Nanobody mutations at a helix and strand surface of a putative quinol monooxygenase

The site on this putative quinol monooxygenase from Actinomycetes posed a mixed chemical problem. Its helices, strands and loops presented mostly small or aliphatic side chains, interspersed with polar groups and exposed backbone. A binder had to cover the nonpolar surface without stranding those polar groups.

The target sequence, possibly a single domain, was: MILITKFHARSNEAAAELRRRLLTTAASVPAETGNLGYEVCELEGRPEILYVVESWQTAVDAAGHVRRMEESGAIAGVLPLLAEPLSTTTLDTIPGERSS

The starting design, a 123-residue nanobody, was: QVQLVESGGGLVQAGGSLRLSCAASGSISYYLAMGWYRQAPGKERELVAAILSSGTPNYADSVKGRFTISRDNAKNTVYLQMNSLKPEDTAVYYCNFQKLAYRGGVPLFEGYWGKGTPVTVSS

In silico complex, binder last:
Amino acid sequence: MILITKFHARSNEAAAELRRRLLTTAASVPAETGNLGYEVCELEGRPEILYVVESWQTAVDAAGHVRRMEESGAIAGVLPLLAEPLSTTTLDTIPGERSS
Amino acid sequence: QVQLVESGGGLVQAGGSLRLSCAASGSISYYLAMGWYRQAPGKERELVAAILSSGTPNYADSVKGRFTISRDNAKNTVYLQMNSLKPEDTAVYYCNFQKLAYRGGVPLFEGYWGKGTPVTVSS
């Protein structure tokens, strides 16, 4: 499953701090159960707008990650940096044709 | 389904005060933050003030020292006390309750928005 979360920083200073925090998280997430990817991206032309694209084997694995982020205070720590509330988009992968 | 109802907006002279209220209809047992945002015609919506579940407030630079955010968790209500109002504070003010939800086990950051309450500050 794929989750995309928008992190719109309130200022250039907040963007730099937000980037630093998200990249620190990204360094540790691949070791978490069921993680298939964790990418920190910036919107082209709007570097104050960041997206985190997460790939997880199961919803339970994704929920475990988010619960650990909540319990550690990581979520609370980024909220003051934002210009707008967090929002999550969930994507399903369209199955591709297979090569034999 | 949660609905947010703002009140307390209106017309006020520069230097005056208003108190905005936002009450949630329905059950909200947990939230990450409650906040106030504003949008003037032709401009993007911007943060005015937010209060974390811990009680820690956060303010836009343009309103620091003039506005105070507070909450009543028993009533699921957030307030914005606006003092020393200026014409540039003229906007529609929206409240937002942000939560982390689990839909079918999937973690989602989502928020509830009010319909907005207009505030006009005349010179």

All structures and outcomes described here came from prediction, and no affinity was measured. Numbering ran sequentially along each chain rather than by an antibody scheme. Mutations always refer to the binder, and each variant was compared with the working design, the best obtained up to that point.

The first variant carried Q98F in CDR3, where the glutamine rested against target P85 and L86 and hydrogen-bonded to the L86 backbone. With Q98F, the binder was predicted to grip the target less well. The phenylalanine kept both neighbours and reached target L79, but could not form the hydrogen bond, while binder P107 and L108 also lost packing. The added nonpolar contact apparently did not repay these losses.

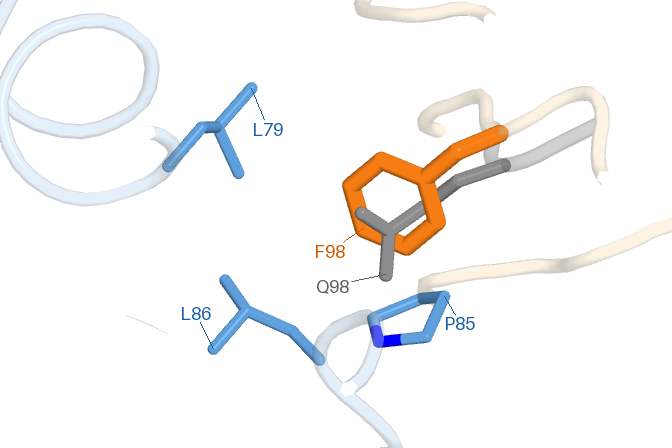
Q98F is shown beside target L79, P85 and L86, with the old side chain in gray, the new one in orange and target residues in blue. Only one of the repeated predictions is pictured each time, with dashes for its possible hydrogen bonds; the discussion ignores those that don't recur across predictions.

L100F enlarged a CDR3 leucine that lay against V66 in a target helix. In the model, the change seemed to hurt badly. The ring still touched V66, and a salt bridge appeared between binder E44 and target R46, but binder F109 lost its backbone pairing with target T88 and its contact with S87. The bulkier residue may have shifted the loop away from the target strand.

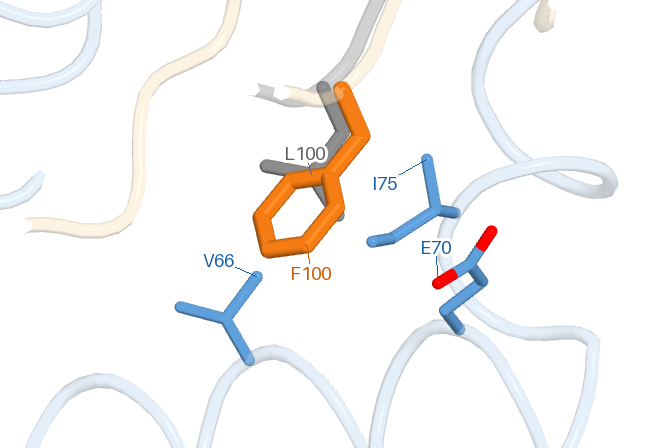
L100F is shown with target V66, E70 and I75.

Y102I replaced a CDR3 tyrosine that covered A63 of the same target helix. As far as predicted binding went, Y102I was strongly detrimental. The isoleucine made no persistent contact with the target, suggesting that a short, branched side chain could not span the distance bridged by the ring.

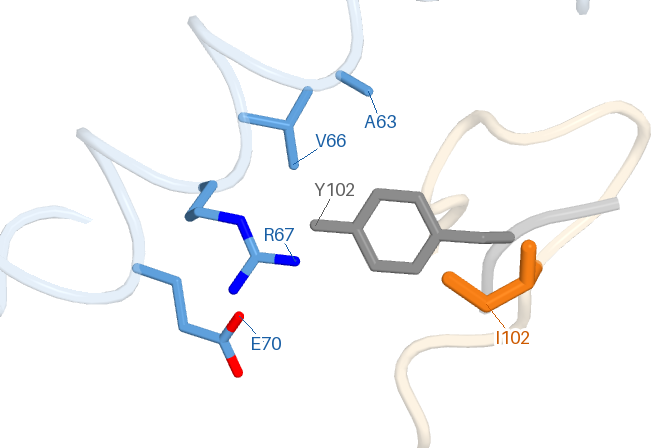
Y102I is shown with target A63, V66, R67 and E70.

L108I rearranged the branching of a CDR3 side chain that sat on target T88. In computed binding, L108I made the binder superior to the working design, and it was carried forward. The isoleucine stayed on T88, while binder N58 and Y59 lost their hydrogen bonds to target R10 and binder F109 left T5. These contacts did not explain the gain, although isoleucine's preference for extended backbone may have suited a segment paired with a strand.

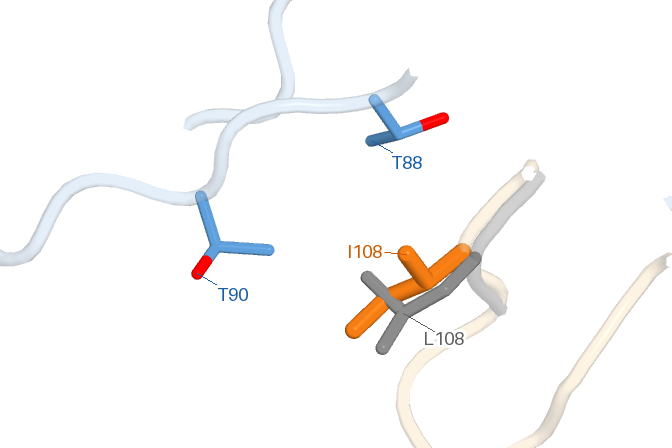
L108I is shown with target T88 and T90.

The next variant combined Q98W and F109W. Binder Q98 touched target L79, P85 and L86 and bonded to the L86 backbone, while F109 lay against I75, L86 and S87 and paired its backbone with T88. With both tryptophans, the binder was expected to grip the target far less well. W98 additionally reached target I75 and L82, and W109 reached V66 and E70, but the bond to L86 and the backbone pairing were lost, although another hydrogen bond to T88 persisted. Wider coverage probably came at the expense of polar geometry, but this variant could not apportion the loss between the mutations.

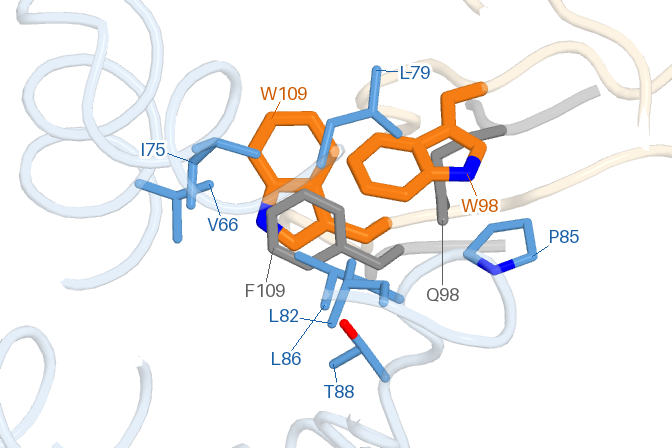
Q98W and F109W are shown with target V66, I75, L79, L82, P85, L86 and T88.

F109Y added a hydroxyl to the binder ring that lay among target I75, L86 and S87, next to the backbone link with T88. The change seemed to hurt predicted binding. The tyrosine preserved all these interactions and also touched target T5, so the contacts gave no clear cause. One possibility was the cost of placing a hydroxyl in largely nonpolar surroundings.

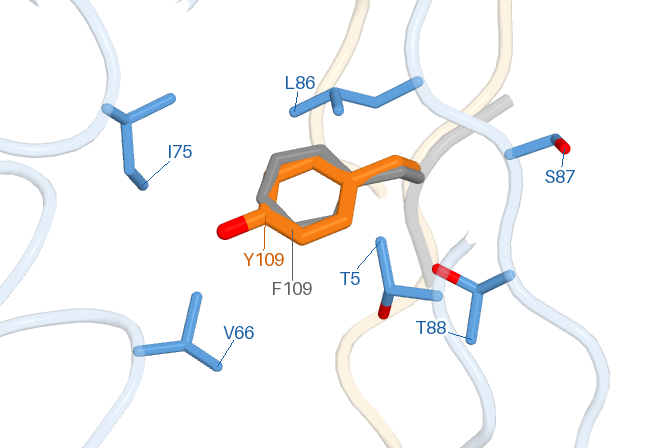
F109Y is shown with target T5, V66, I75, L86, S87 and T88.

F109W was then examined alone, replacing the same phenylalanine against target I75, L86 and S87. For modelled binding, it was strongly detrimental. The tryptophan touched only V66 and I75, its hydrogen bonds to T88 disappeared, and binder I108 also came away from T88. The indole was probably too large to fit while the backbone remained against the target strand.

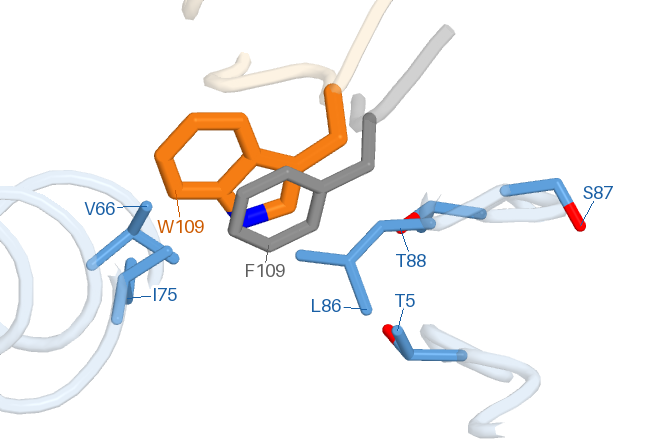
F109W is shown with target T5, V66, I75, L86, S87 and T88.

G105M introduced a side chain at a CDR3 glycine that only grazed target A59 and A63. By prediction, it made the binder inferior to the working design. The methionine settled against target A59 and V60, and binder V106 gained contact with T90. Since contacts increased, the penalty may instead have come from restricting a loop conformation that glycine adopted easily.

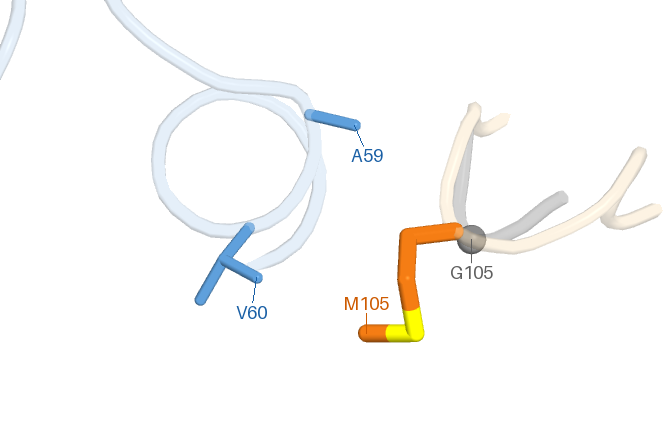
G105M is shown with target A59 and V60.

N58F altered a CDR2 asparagine that touched target P80 and no longer bonded to R10. With N58F, the binder was predicted to grip the target better, and this variant became the working design. The phenylalanine remained on P80 and, in later models, also met L79. An aromatic face presumably complemented this nonpolar patch better than an amide did.

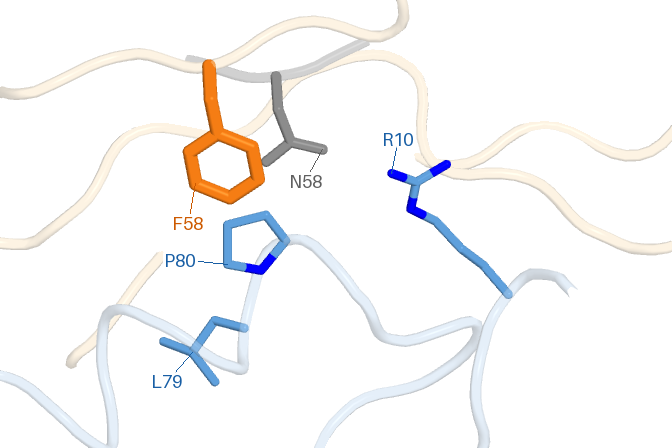
N58F is shown with target R10, L79 and P80.

Q98F was revisited in this background, where the glutamine still touched target P85 and L86 and bonded to the L86 backbone. The change seemed to hurt predicted binding severely. The ring retained the packing without the hydrogen bond, and binder Y30, N96 and P107 lost contacts while L100 and V106 gained others. The repeated loss suggested that the amide helped to position the loop.

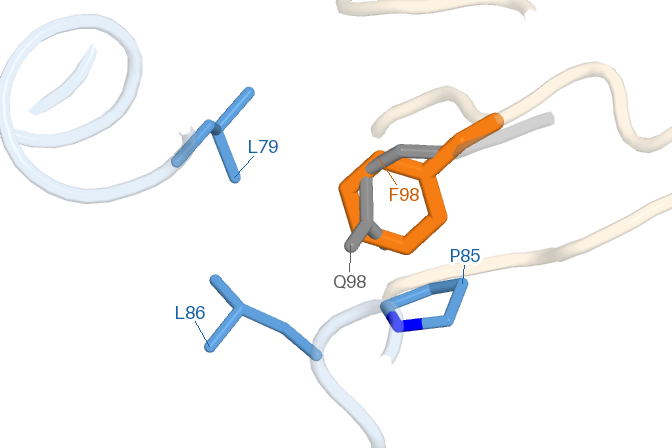
Q98F is shown with target L79, P85 and L86.

L100F was also repeated, again replacing the leucine on target V66. As far as computed binding went, it was detrimental. The ring now reached target E70 and I75 as well, but binder Q98 lost packing with L86, Y102 with A63, and P107 with L3. In both backgrounds, the extra bulk appeared to displace other parts of CDR3.

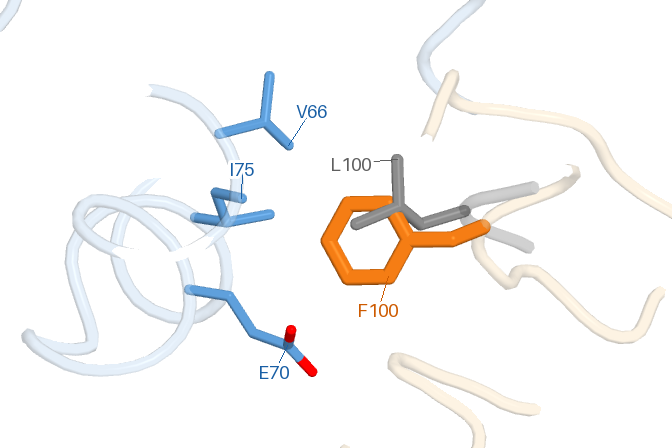
L100F is shown with target V66, E70 and I75.

Y30N and N96V were introduced together. Binder Y30 in CDR1 hydrogen-bonded to target E70, and N96 at the base of CDR3 rested on P85. In predicted binding, the pair made the binder superior to the working design, and both were kept. N30 had no lasting target contact, V96 stayed on P85, and binder V106 gained contact with target L3. Valine may have suited the nonpolar proline ring, but neither mutation was tested alone, so neither could be credited.

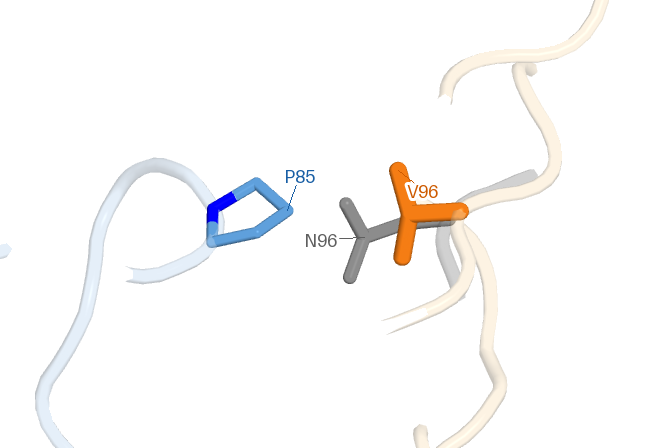
N96V is shown with target P85.

G111N replaced a CDR3 glycine that lay only marginally against target P85 and L86. With G111N, the binder was expected to grip the target less well. The asparagine packed against P85 and bonded to the L86 backbone. Despite further gains elsewhere, framework Y37 lost its packing and backbone hydrogen bond with target L82, and framework L47 left R10. The new side chain may have tilted the binder, trading established interactions for less useful ones.

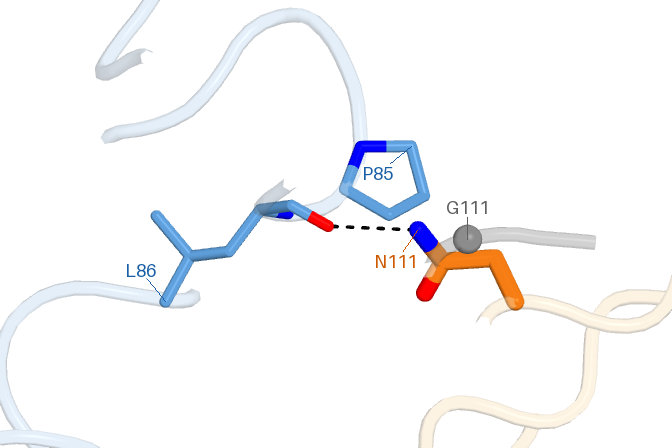
G111N is shown with target P85 and L86.

E110L removed the charge from a CDR3 residue that just brushed target L86. The change seemed to do essentially nothing to predicted binding, and it was not adopted. The leucine was equally peripheral, so its nonpolar surface probably had little to cover.

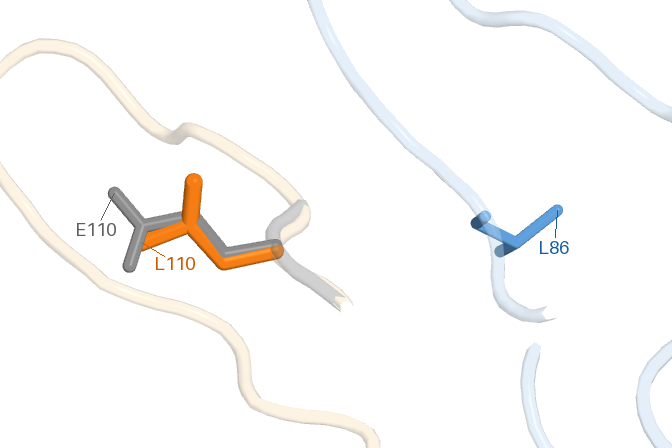
E110L is shown with target L86.

I108Q placed an amide where the binder's isoleucine now lay across target T88 and T90. For modelled binding, I108Q was roughly neutral, and the isoleucine was retained. The glutamine only skimmed the threonines, and binder V106 lost contact with target L3. This tolerance suggested that neither close packing nor isoleucine's branching was essential here, leaving its earlier advantage over leucine unresolved.

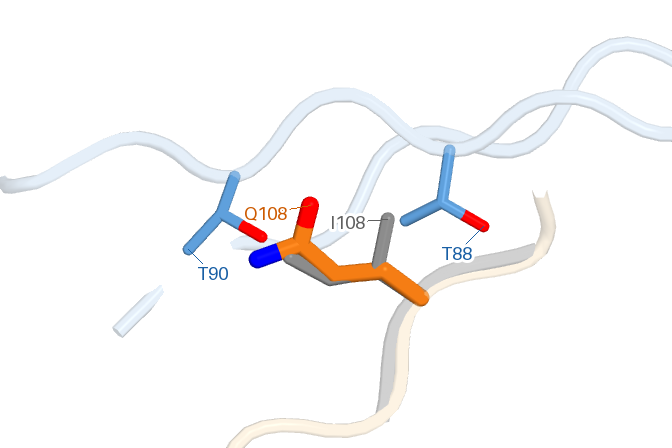
I108Q is shown with target T88 and T90.

Q98L substituted a similarly sized nonpolar residue for the glutamine that touched target L79, P85 and L86 and bonded to the L86 backbone. By prediction, it made the binder far inferior to the working design. The leucine kept L79 and L86 but lost P85 and the hydrogen bond. Bulk alone was therefore an unlikely explanation at this position, since the missing bond was common to leucine, phenylalanine and tryptophan.

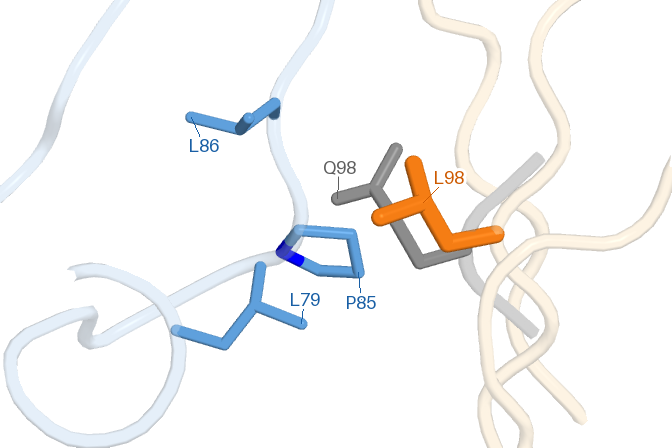
Q98L is shown with target L79, P85 and L86.

E110I placed a branched side chain at the binder glutamate on the fringe of target L86. With E110I, the binder was predicted to grip the target about as well as before, and the working design was unchanged. The isoleucine hardly reached L86, and binder V106 lost contact with target L3. As with leucine, the side chain appeared to contribute little.

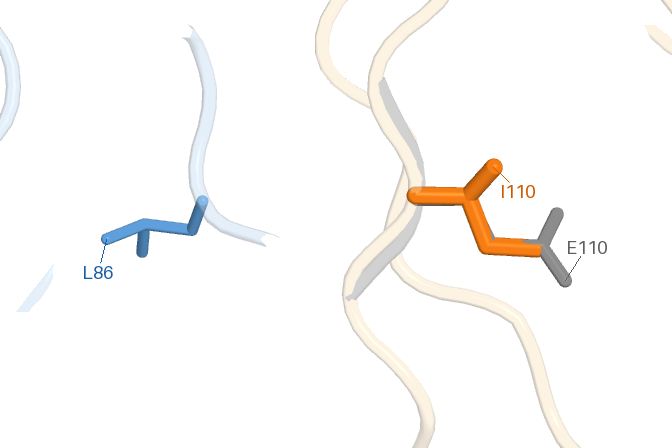
E110I is shown with target L86.

F58W and G105L were combined, replacing the binder phenylalanine on target L79 and P80 and the glycine near A59 and A63. Together they seemed to hurt computed binding. W58 kept only P80 and L105 touched A59, while binder L47 left target R10 and V106 left L3. Either a poorer ring fit or the loss of glycine, as in G105M, could have been responsible.

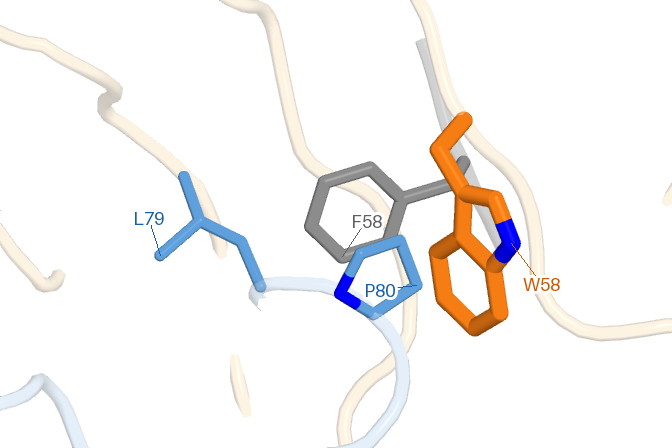
F58W is shown with target L79 and P80.

The best design overall carried Y30N, N58F, N96V and L108I. It was predicted to bind far better than the starting design, and its interface was modelled with confidence.

Its sequence was: QVQLVESGGGLVQAGGSLRLSCAASGSISNYLAMGWYRQAPGKERELVAAILSSGTPFYADSVKGRFTISRDNAKNTVYLQMNSLKPEDTAVYYCVFQKLAYRGGVPIFEGYWGKGTPVTVSS

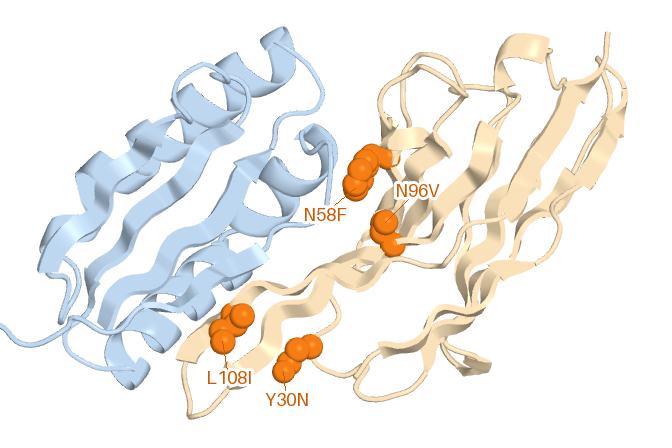
The final complex is shown with the target in pale blue, the binder in pale orange and side chains that differ from the start as orange spheres.

Taken together, the predictions favored a CDR3 anchored to the target's backbone and surrounded by closely fitted nonpolar side chains. Binder position 98 called for glutamine, bonded to the backbone of target L86, and position 109 for phenylalanine, lying against I75 and L86 with its backbone paired to T88. On the target helices, the preferred binder residues were leucine at 100 against V66, tyrosine at 102 over A63, and phenylalanine at 58 on L79 and P80. Binder V96 on target P85 was supported only together with N30. Binder Y37, L47, L52, V106, P107 and W113 completed the interface but were not varied. Position 108 accepted isoleucine or glutamine, and position 110 was indifferent among the residues tried.

The predictions argued against nonpolar replacements for binder Q98, larger side chains at 100 and 109, isoleucine at 102, and the side chains tried in place of G105 and G111. Added contact was generally not favored when it displaced the interactions already holding the binder in place.